# A minibinder against a Spo0A homolog

## The starting design and its footprint

The starting design was a 74-residue helical minibinder directed at the stage 0 sporulation protein A homolog of a Lachnospiraceae bacterium.

Target sequence: MPVRILVIDDEKPLLHMMTDTLHRVCSKQDEIVSFSSAKELRRCEDRHFDVAFIDVRLGNISGVTFAKELLKDSPKCNIIYVTADDTVQAGIFSTRPSGYILKPYTDEEIRAELDNLRYPVSK

Starting binder sequence: MEYFKFMSLRTLRILYRLSMRRLRRLRRLERSGKSDAEDAVQLKADIRFYEEVERDLERFIRRRERRRRRRRRR

Predicted starting complex, target first:
Amino acid sequence: MPVRILVIDDEKPLLHMMTDTLHRVCSKQDEIVSFSSAKELRRCEDRHFDVAFIDVRLGNISGVTFAKELLKDSPKCNIIYVTADDTVQAGIFSTRPSGYILKPYTDEEIRAELDNLRYPVSK
Amino acid sequence: MEYFKFMSLRTLRILYRLSMRRLRRLRRLERSGKSDAEDAVQLKADIRFYEEVERDLERFIRRRERRRRRRRRR
């Protein structure tokens, strides 16, 4: 079974960087869906994702707000936050994330998070 | 927080460092006395929350660090 992975980052160069990383570390059969804004979730027909890489800052909104919306339709989604911030907001903990990554990251860091998911993914 | 047991040591250390930085900032604000009464109540609640986070993260980090030391010495 392919793993369905969401990436969201409102800064398109950083979104591209993460999708490139995922194409290098994931199976060719895995589906990578990228959003540049939170609005794209409401337009998305299939809102079930196994893993979501979410930038903590999404323009004027928090990635935590986006994660809570995503979890309504996908409660077993493995949330992995990606951030350049030097502190953590309390809301992060309420989404019970699988992982937390600081920018800049390496391919190995992304691979390690995918190998240590909180919720198992089907194959 | 039970779900910390599912996180890698690397992630636990990142969250610990960032949470401690936040907690220090909140404690500094409390000691300054610059908060009004409503803000002071919320500030104390926030401090208590991050103290709980600190204790939980330390517990899981120490557990993992002891395991890594034993493996490193083989």

All structures and binding effects described here were predicted by computation, not measured.

The binder's first helix lay against target Phe93, Arg96, Pro97 and Arg118. Its second ran from target Glu109 and Glu113 across Tyr100 and Leu102 to the loop of Asp86, Thr87 and Val88. Its third met target Ala90 and the shared Phe93. Each variant was compared with the reference, meaning the best design up to that point. Mutated residues always belong to the binder.

## Helices 2 and 3 along the target face

The first variant changed valine 53 to methionine in helix 3, where the valine rested against target Phe93. With this mutation in place, the binder was predicted to fall far short of the reference. It could not be placed reliably on the target. A long, flexible side chain may have fitted poorly where a compact one had sat.

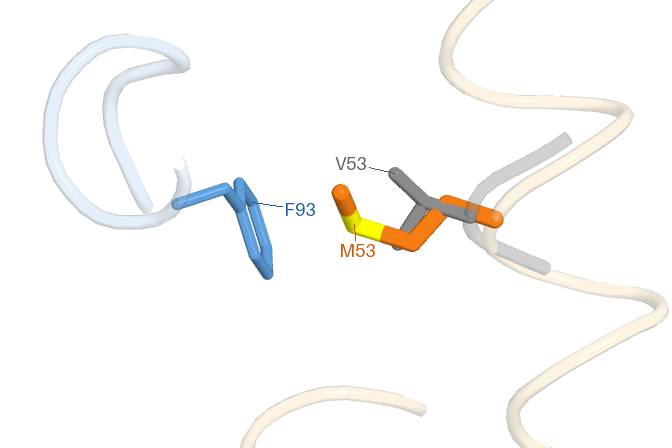
Valine 53 to methionine near target Phe93, laid onto the earlier design's pose, with the old side chain gray, the new one orange and target residues blue. Only one of the repeated predictions is pictured each time, with dashes for its possible hydrogen bonds; the text follows the consensus of the predictions, so the two can differ.

Arginine 21 to lysine altered a helix 2 residue that only grazed target Asp86 and Thr87. The lysine form was predicted to grip less tightly, and its position on the target was uncertain. Such faint original contacts did not explain the loss.

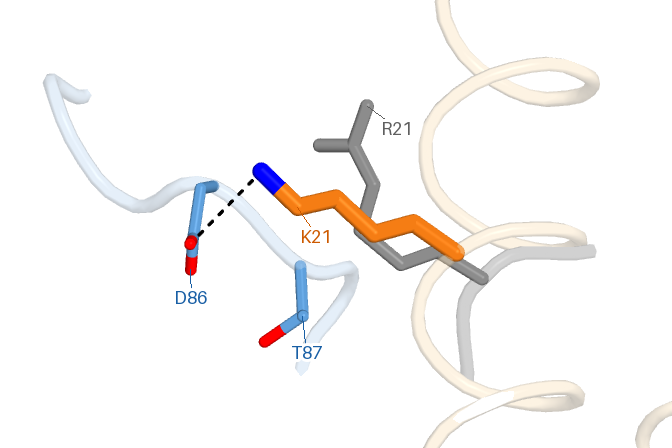
Arginine 21 to lysine beside target Asp86 and Thr87.

Arginine 10 to histidine replaced a helix 2 side chain that formed a salt bridge with target Glu109. Predicted affinity diminished, and no dependable binding arrangement emerged. Histidine is shorter and mostly uncharged, though the missing structure left the cause open.

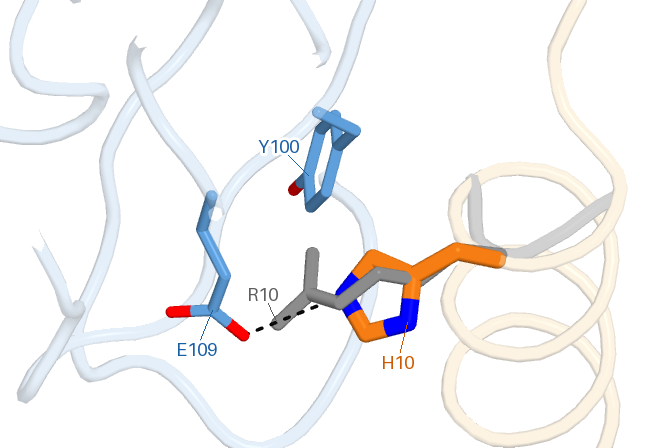
Arginine 10 to histidine with target Tyr100 and Glu109.

Phenylalanine 49 to tyrosine added a hydroxyl to a helix 3 ring that lay against target Ala90 and Phe93. In terms of predicted binding, this was a large step backward. The complex could not be modelled with confidence; a polar group may have been unwelcome on this nonpolar patch.

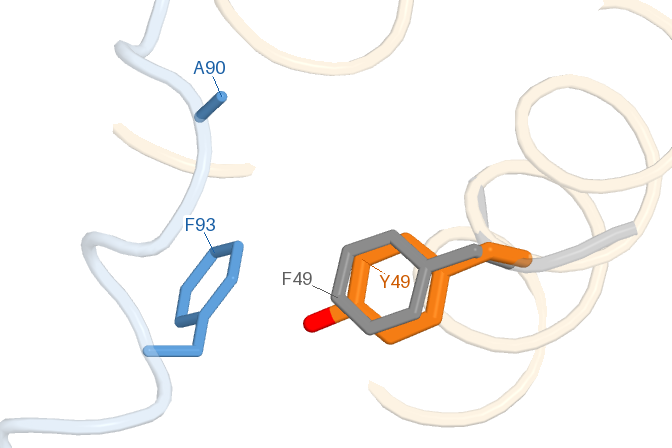
Phenylalanine 49 to tyrosine with target Ala90 and Phe93.

Arginine 10 to lysine kept a positive charge at the position paired with target Glu109. When it was introduced, predicted binding declined sharply, and the binder's placement became unreliable. Charge alone apparently could not stand in for arginine in this design.

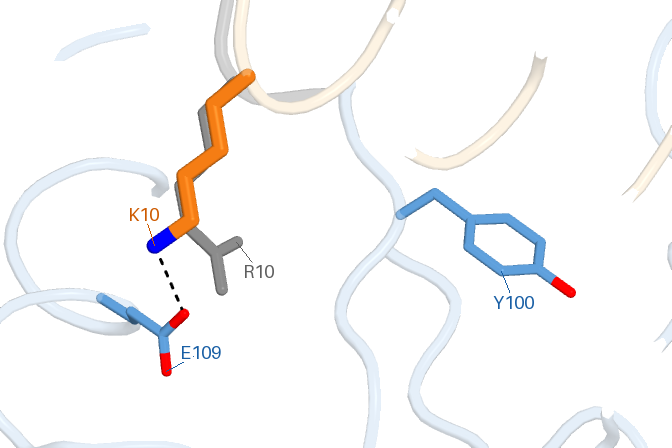
Arginine 10 to lysine with target Tyr100 and Glu109.

Leucine 15 to methionine changed a helix 2 residue in contact with target Tyr100. With methionine there, the binder was predicted to underperform the reference by a wide margin, and it found no well-defined seat. Both side chains are hydrophobic, so leucine's branched shape may have mattered.

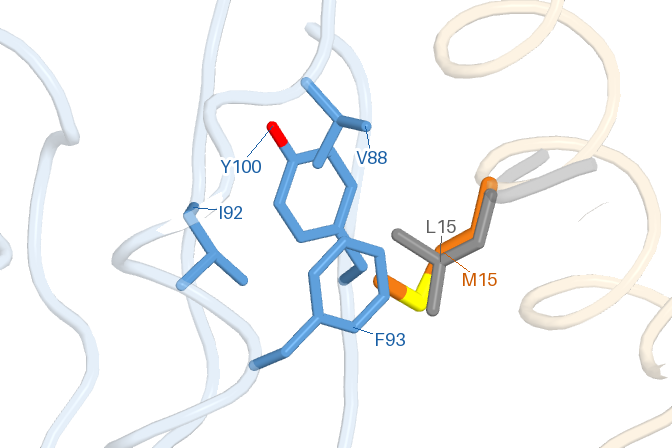
Leucine 15 to methionine among target Val88, Ile92, Phe93 and Tyr100.

Phenylalanine 49 to leucine removed the ring touching target Ala90 and Phe93. The leucine form was predicted to hold the target less tightly. Leu49 made no persistent contact, and binder Ile14 lost touch with target Tyr100. The smaller side chain probably could not reach across the patch.

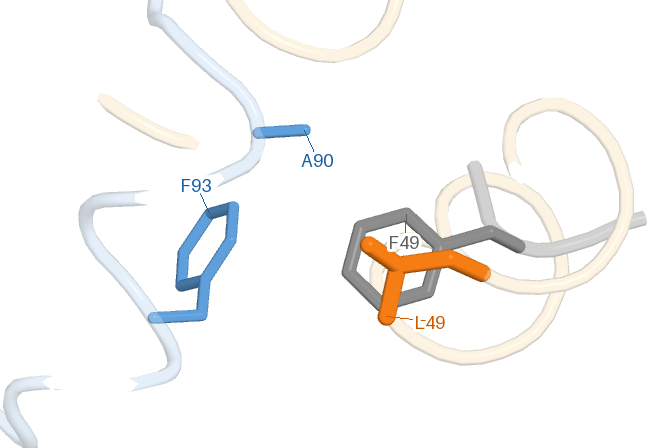
Phenylalanine 49 to leucine with target Ala90 and Phe93.

## Around Phe93 and the neighbouring loops

Tyrosine 3 to phenylalanine removed a hydroxyl in helix 1. The tyrosine had touched target Phe93, Arg96 and Pro97 and formed a hydrogen bond to the Phe93 backbone. Predicted affinity improved greatly, and this variant became the reference. Phe3 kept all three neighbours without the hydrogen bond, suggesting that the bond had not repaid the cost of stripping water from the hydroxyl.

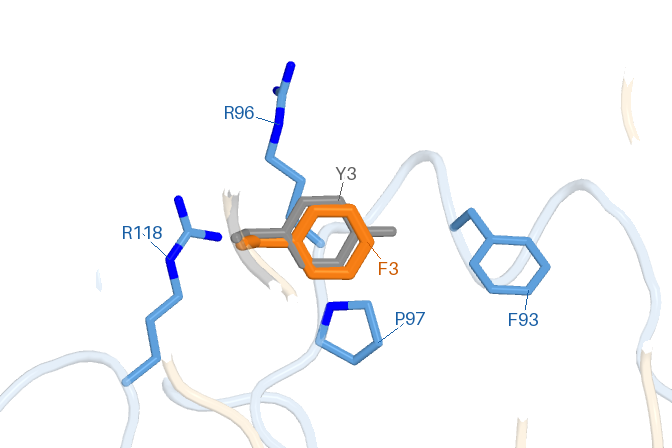
Tyrosine 3 to phenylalanine among target Phe93, Arg96, Pro97 and Arg118.

Arginine 22 to glutamate reversed the charge of a helix 2 residue lying against target Thr87. In terms of predicted binding, it was neither a gain nor a loss, and it was not kept. Glu22 merely brushed target Val88. Binder Leu18 and Arg21 lost contact with Thr87 and binder Arg25 lost its salt bridge to target Asp86, while binder Ser8 gained a hydrogen bond to target Glu113. These shifts may have offset one another.

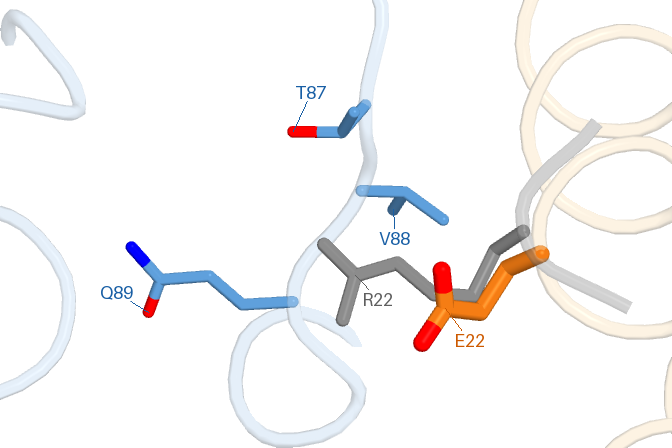
Arginine 22 to glutamate near target Thr87, Val88 and Gln89.

Tyrosine 50 to phenylalanine changed a helix 3 residue that touched target Ala90 and hydrogen-bonded to the backbone of Val88 and Ala90. When it was introduced, predicted binding improved, and the new reference carried both Phe3 and Phe50. The ring now nestled against Val88 and Ala90, where nonpolar contact seemed to be worth more than the hydrogen bonds.

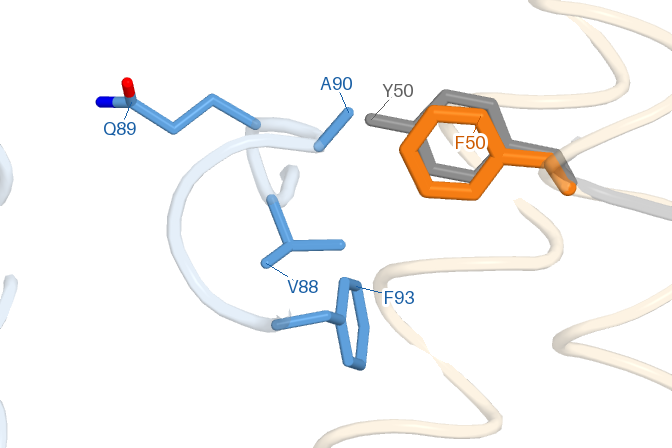
Tyrosine 50 to phenylalanine with target Val88, Gln89, Ala90 and Phe93.

Phenylalanine 3 to tyrosine restored the hydroxyl on the ring touching target Phe93, Arg96 and Pro97. With tyrosine back, the binder was predicted to underperform the reference. The hydrogen bond to the Phe93 backbone returned, but the ring now rested only on Arg96 and Pro97. This supported a preference for a plain ring here.

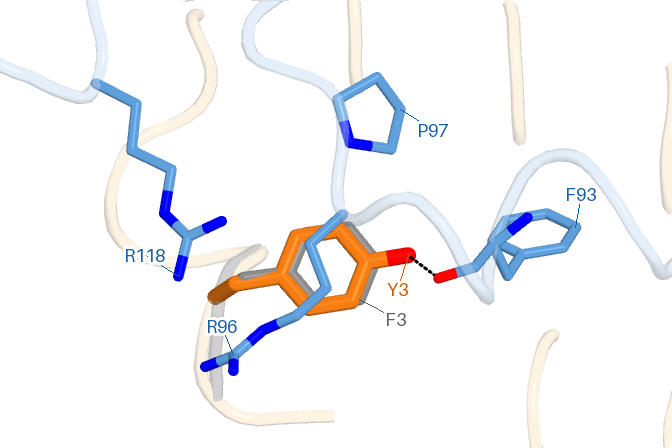
Phenylalanine 3 to tyrosine among target Phe93, Arg96, Pro97 and Arg118.

Phenylalanine 6 to tyrosine altered a helix 1 residue that leaned on target Arg118 and hydrogen-bonded through its own backbone to target Asn116. The tyrosine form was predicted to grip about as tightly and was not adopted. Both contacts persisted, so the hydroxyl probably stayed exposed to water.

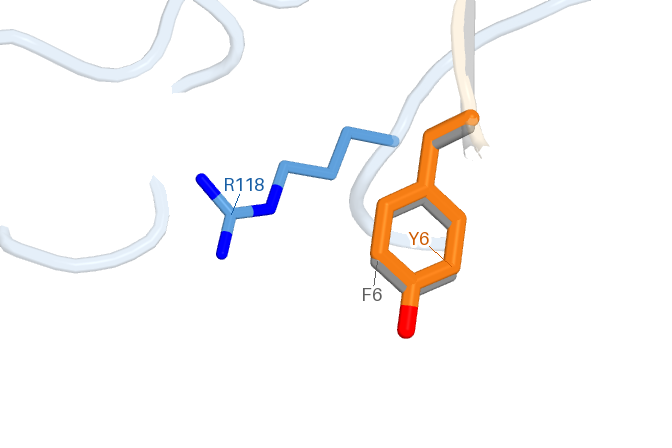
Phenylalanine 6 to tyrosine beside target Arg118.

Arginine 22 to lysine revisited the residue against target Thr87. Predicted affinity was essentially retained, and the reference stood. Lys22 made the same contact. Taken with the glutamate result, this suggested that the position cared little about charge.

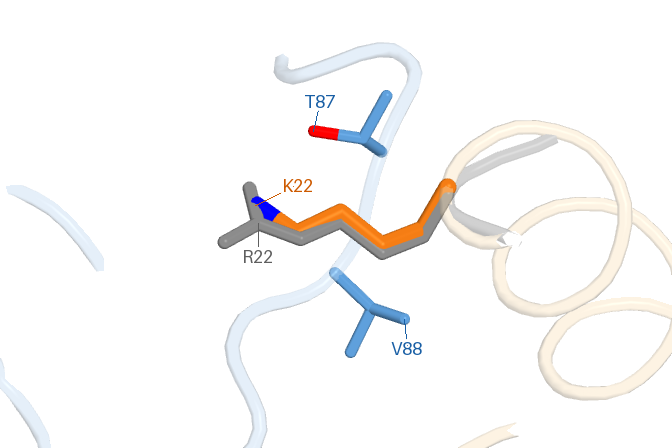
Arginine 22 to lysine near target Thr87 and Val88.

Phenylalanine 49 to tyrosine was tried again, now alongside Phe3 and Phe50, at the ring covering target Ala90 and Phe93. For predicted binding, it was a step backward. Tyr49 kept both contacts and added a hydrogen bond to the Ala90 backbone. Once more, a new bond apparently failed to pay for burying a hydroxyl.

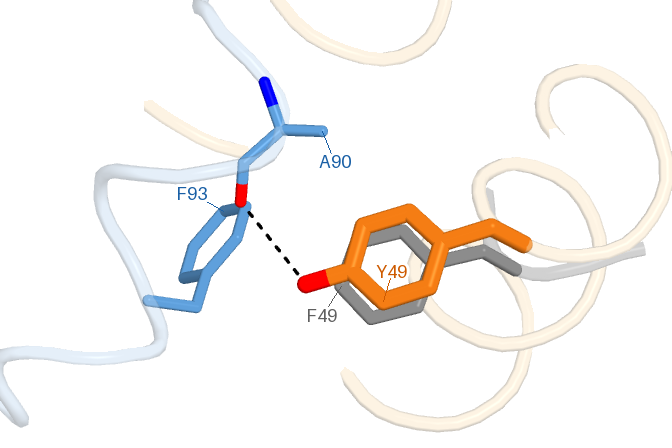
Phenylalanine 49 to tyrosine in the updated binder, with target Ala90 and Phe93.

## Helix 2 from Glu109 to the Asp86 loop

Arginine 10 to asparagine replaced a side chain that, in this reference, touched target Glu109 and formed a salt bridge with Glu113. When it was introduced, predicted binding held steady, and the arginine stayed. Asn10 scarcely reached Glu109, but binder Ser8 gained a hydrogen bond to Glu113 and binder Thr11 gained one to the target Tyr100 backbone. These may have compensated. Histidine and lysine had been tested in the starting design, so the three replacements were not directly comparable.

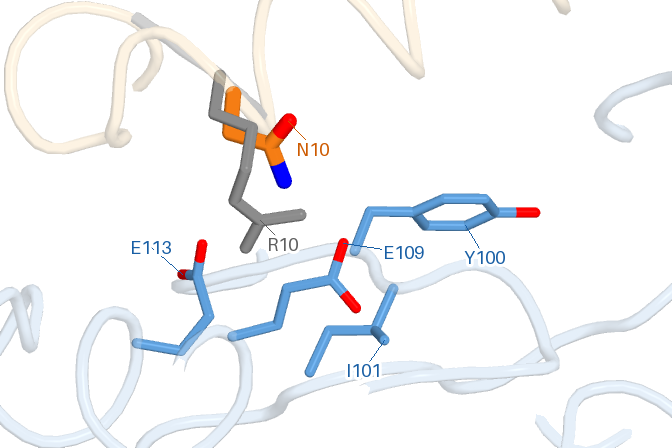
Arginine 10 to asparagine with target Tyr100, Ile101, Glu109 and Glu113.

Leucine 18 to tyrosine enlarged a residue enclosed by target Asp86, Thr87, Val88 and Tyr100. With this mutation in place, the binder was predicted to do far worse than the reference. No trustworthy complex resulted, plausibly because the ring was too bulky for the hollow.

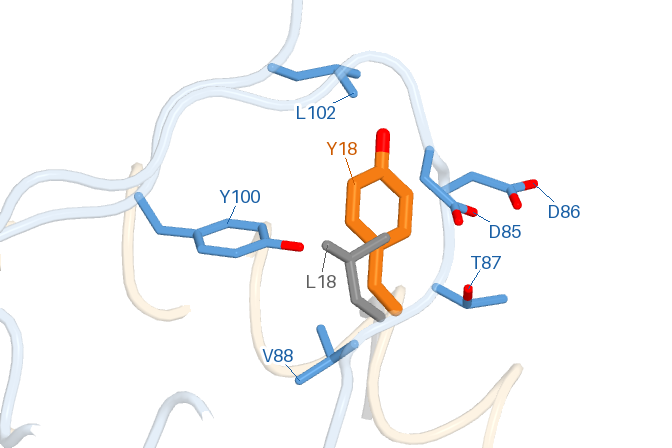
Leucine 18 to tyrosine among target Asp86, Thr87, Val88 and Tyr100.

Arginine 17 to lysine changed a residue that only skimmed target Leu102. The lysine form was predicted to bind about as tightly and was not carried forward. Its contact was equally faint, as would be expected at the rim of an interface.

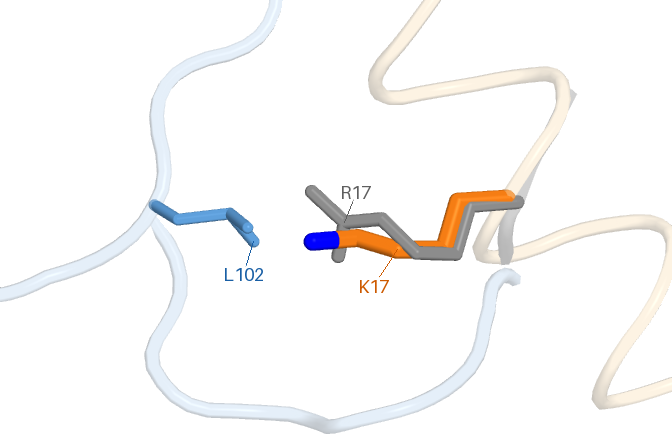
Arginine 17 to lysine beside target Leu102.

Leucine 18 to phenylalanine put a ring without a hydroxyl among target Asp86, Thr87, Val88 and Tyr100. Predicted affinity diminished greatly. Phe18 traded Thr87 for Leu102. Binder Ile14 lost target Leu102 and binder Arg22 lost Thr87, although binder Met7 gained target Ser98. Since both aromatic replacements fared poorly, size and shape were the likely problem.

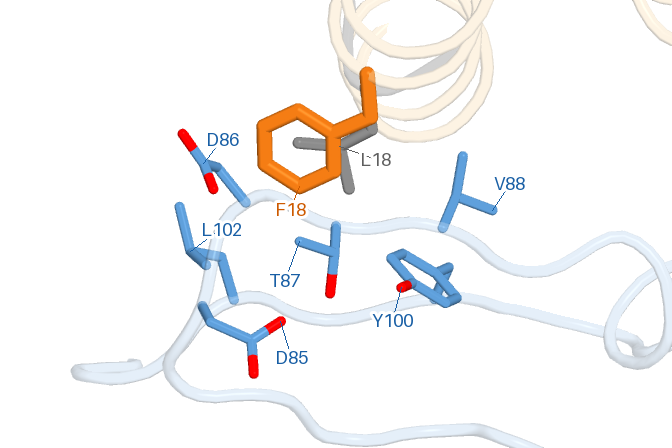
Leucine 18 to phenylalanine among target Asp86, Thr87, Val88, Tyr100 and Leu102.

## What the target favored

The best design carried two mutations, tyrosine 3 to phenylalanine and tyrosine 50 to phenylalanine. It was predicted to bind far better than the starting design, with a confidently modelled interface.

Final binder sequence: MEFFKFMSLRTLRILYRLSMRRLRRLRRLERSGKSDAEDAVQLKADIRFFEEVERDLERFIRRRERRRRRRRRR

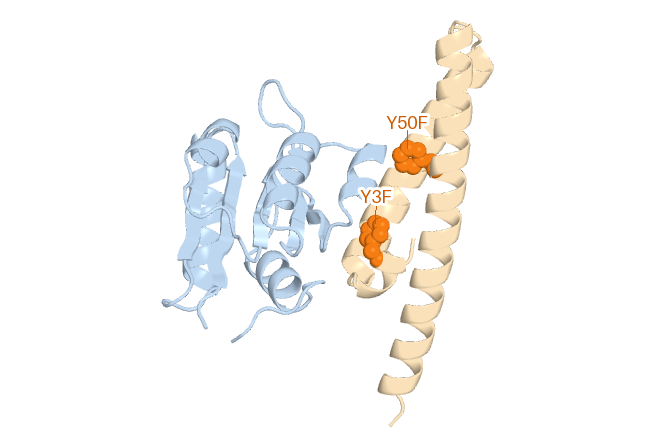
The final complex, with the target pale blue, the binder pale orange and the side chains at positions 3 and 50 as orange spheres.

The predictions favored a nonpolar cover over target Val88, Ala90, Phe93 and Pro97. Binder positions 3, 49 and 50 each did best with phenylalanine, even where tyrosine could hydrogen-bond to the target backbone, and leucine seemed too small at 49. Binder Met1, Phe4 and Met7 completed this cover but were not varied.

The models also favored branched aliphatic side chains at binder positions 15, 18 and 53: leucines against target Tyr100 and valine against Phe93. Methionine at 15 or 53 and aromatic rings at 18 were predicted to be very costly.

At the polar edges, binder Arg10 and Thr11 engaged target Glu113, and binder Arg21 and Arg25 paired with target Asp86. The predictions supported keeping arginine at 21 and arginine or asparagine at 10, while positions 6, 17 and 22 tolerated the replacements tried. Overall, they favored preserving snug hydrophobic shapes and avoiding hydroxyls on the rings around Phe93 and Ala90.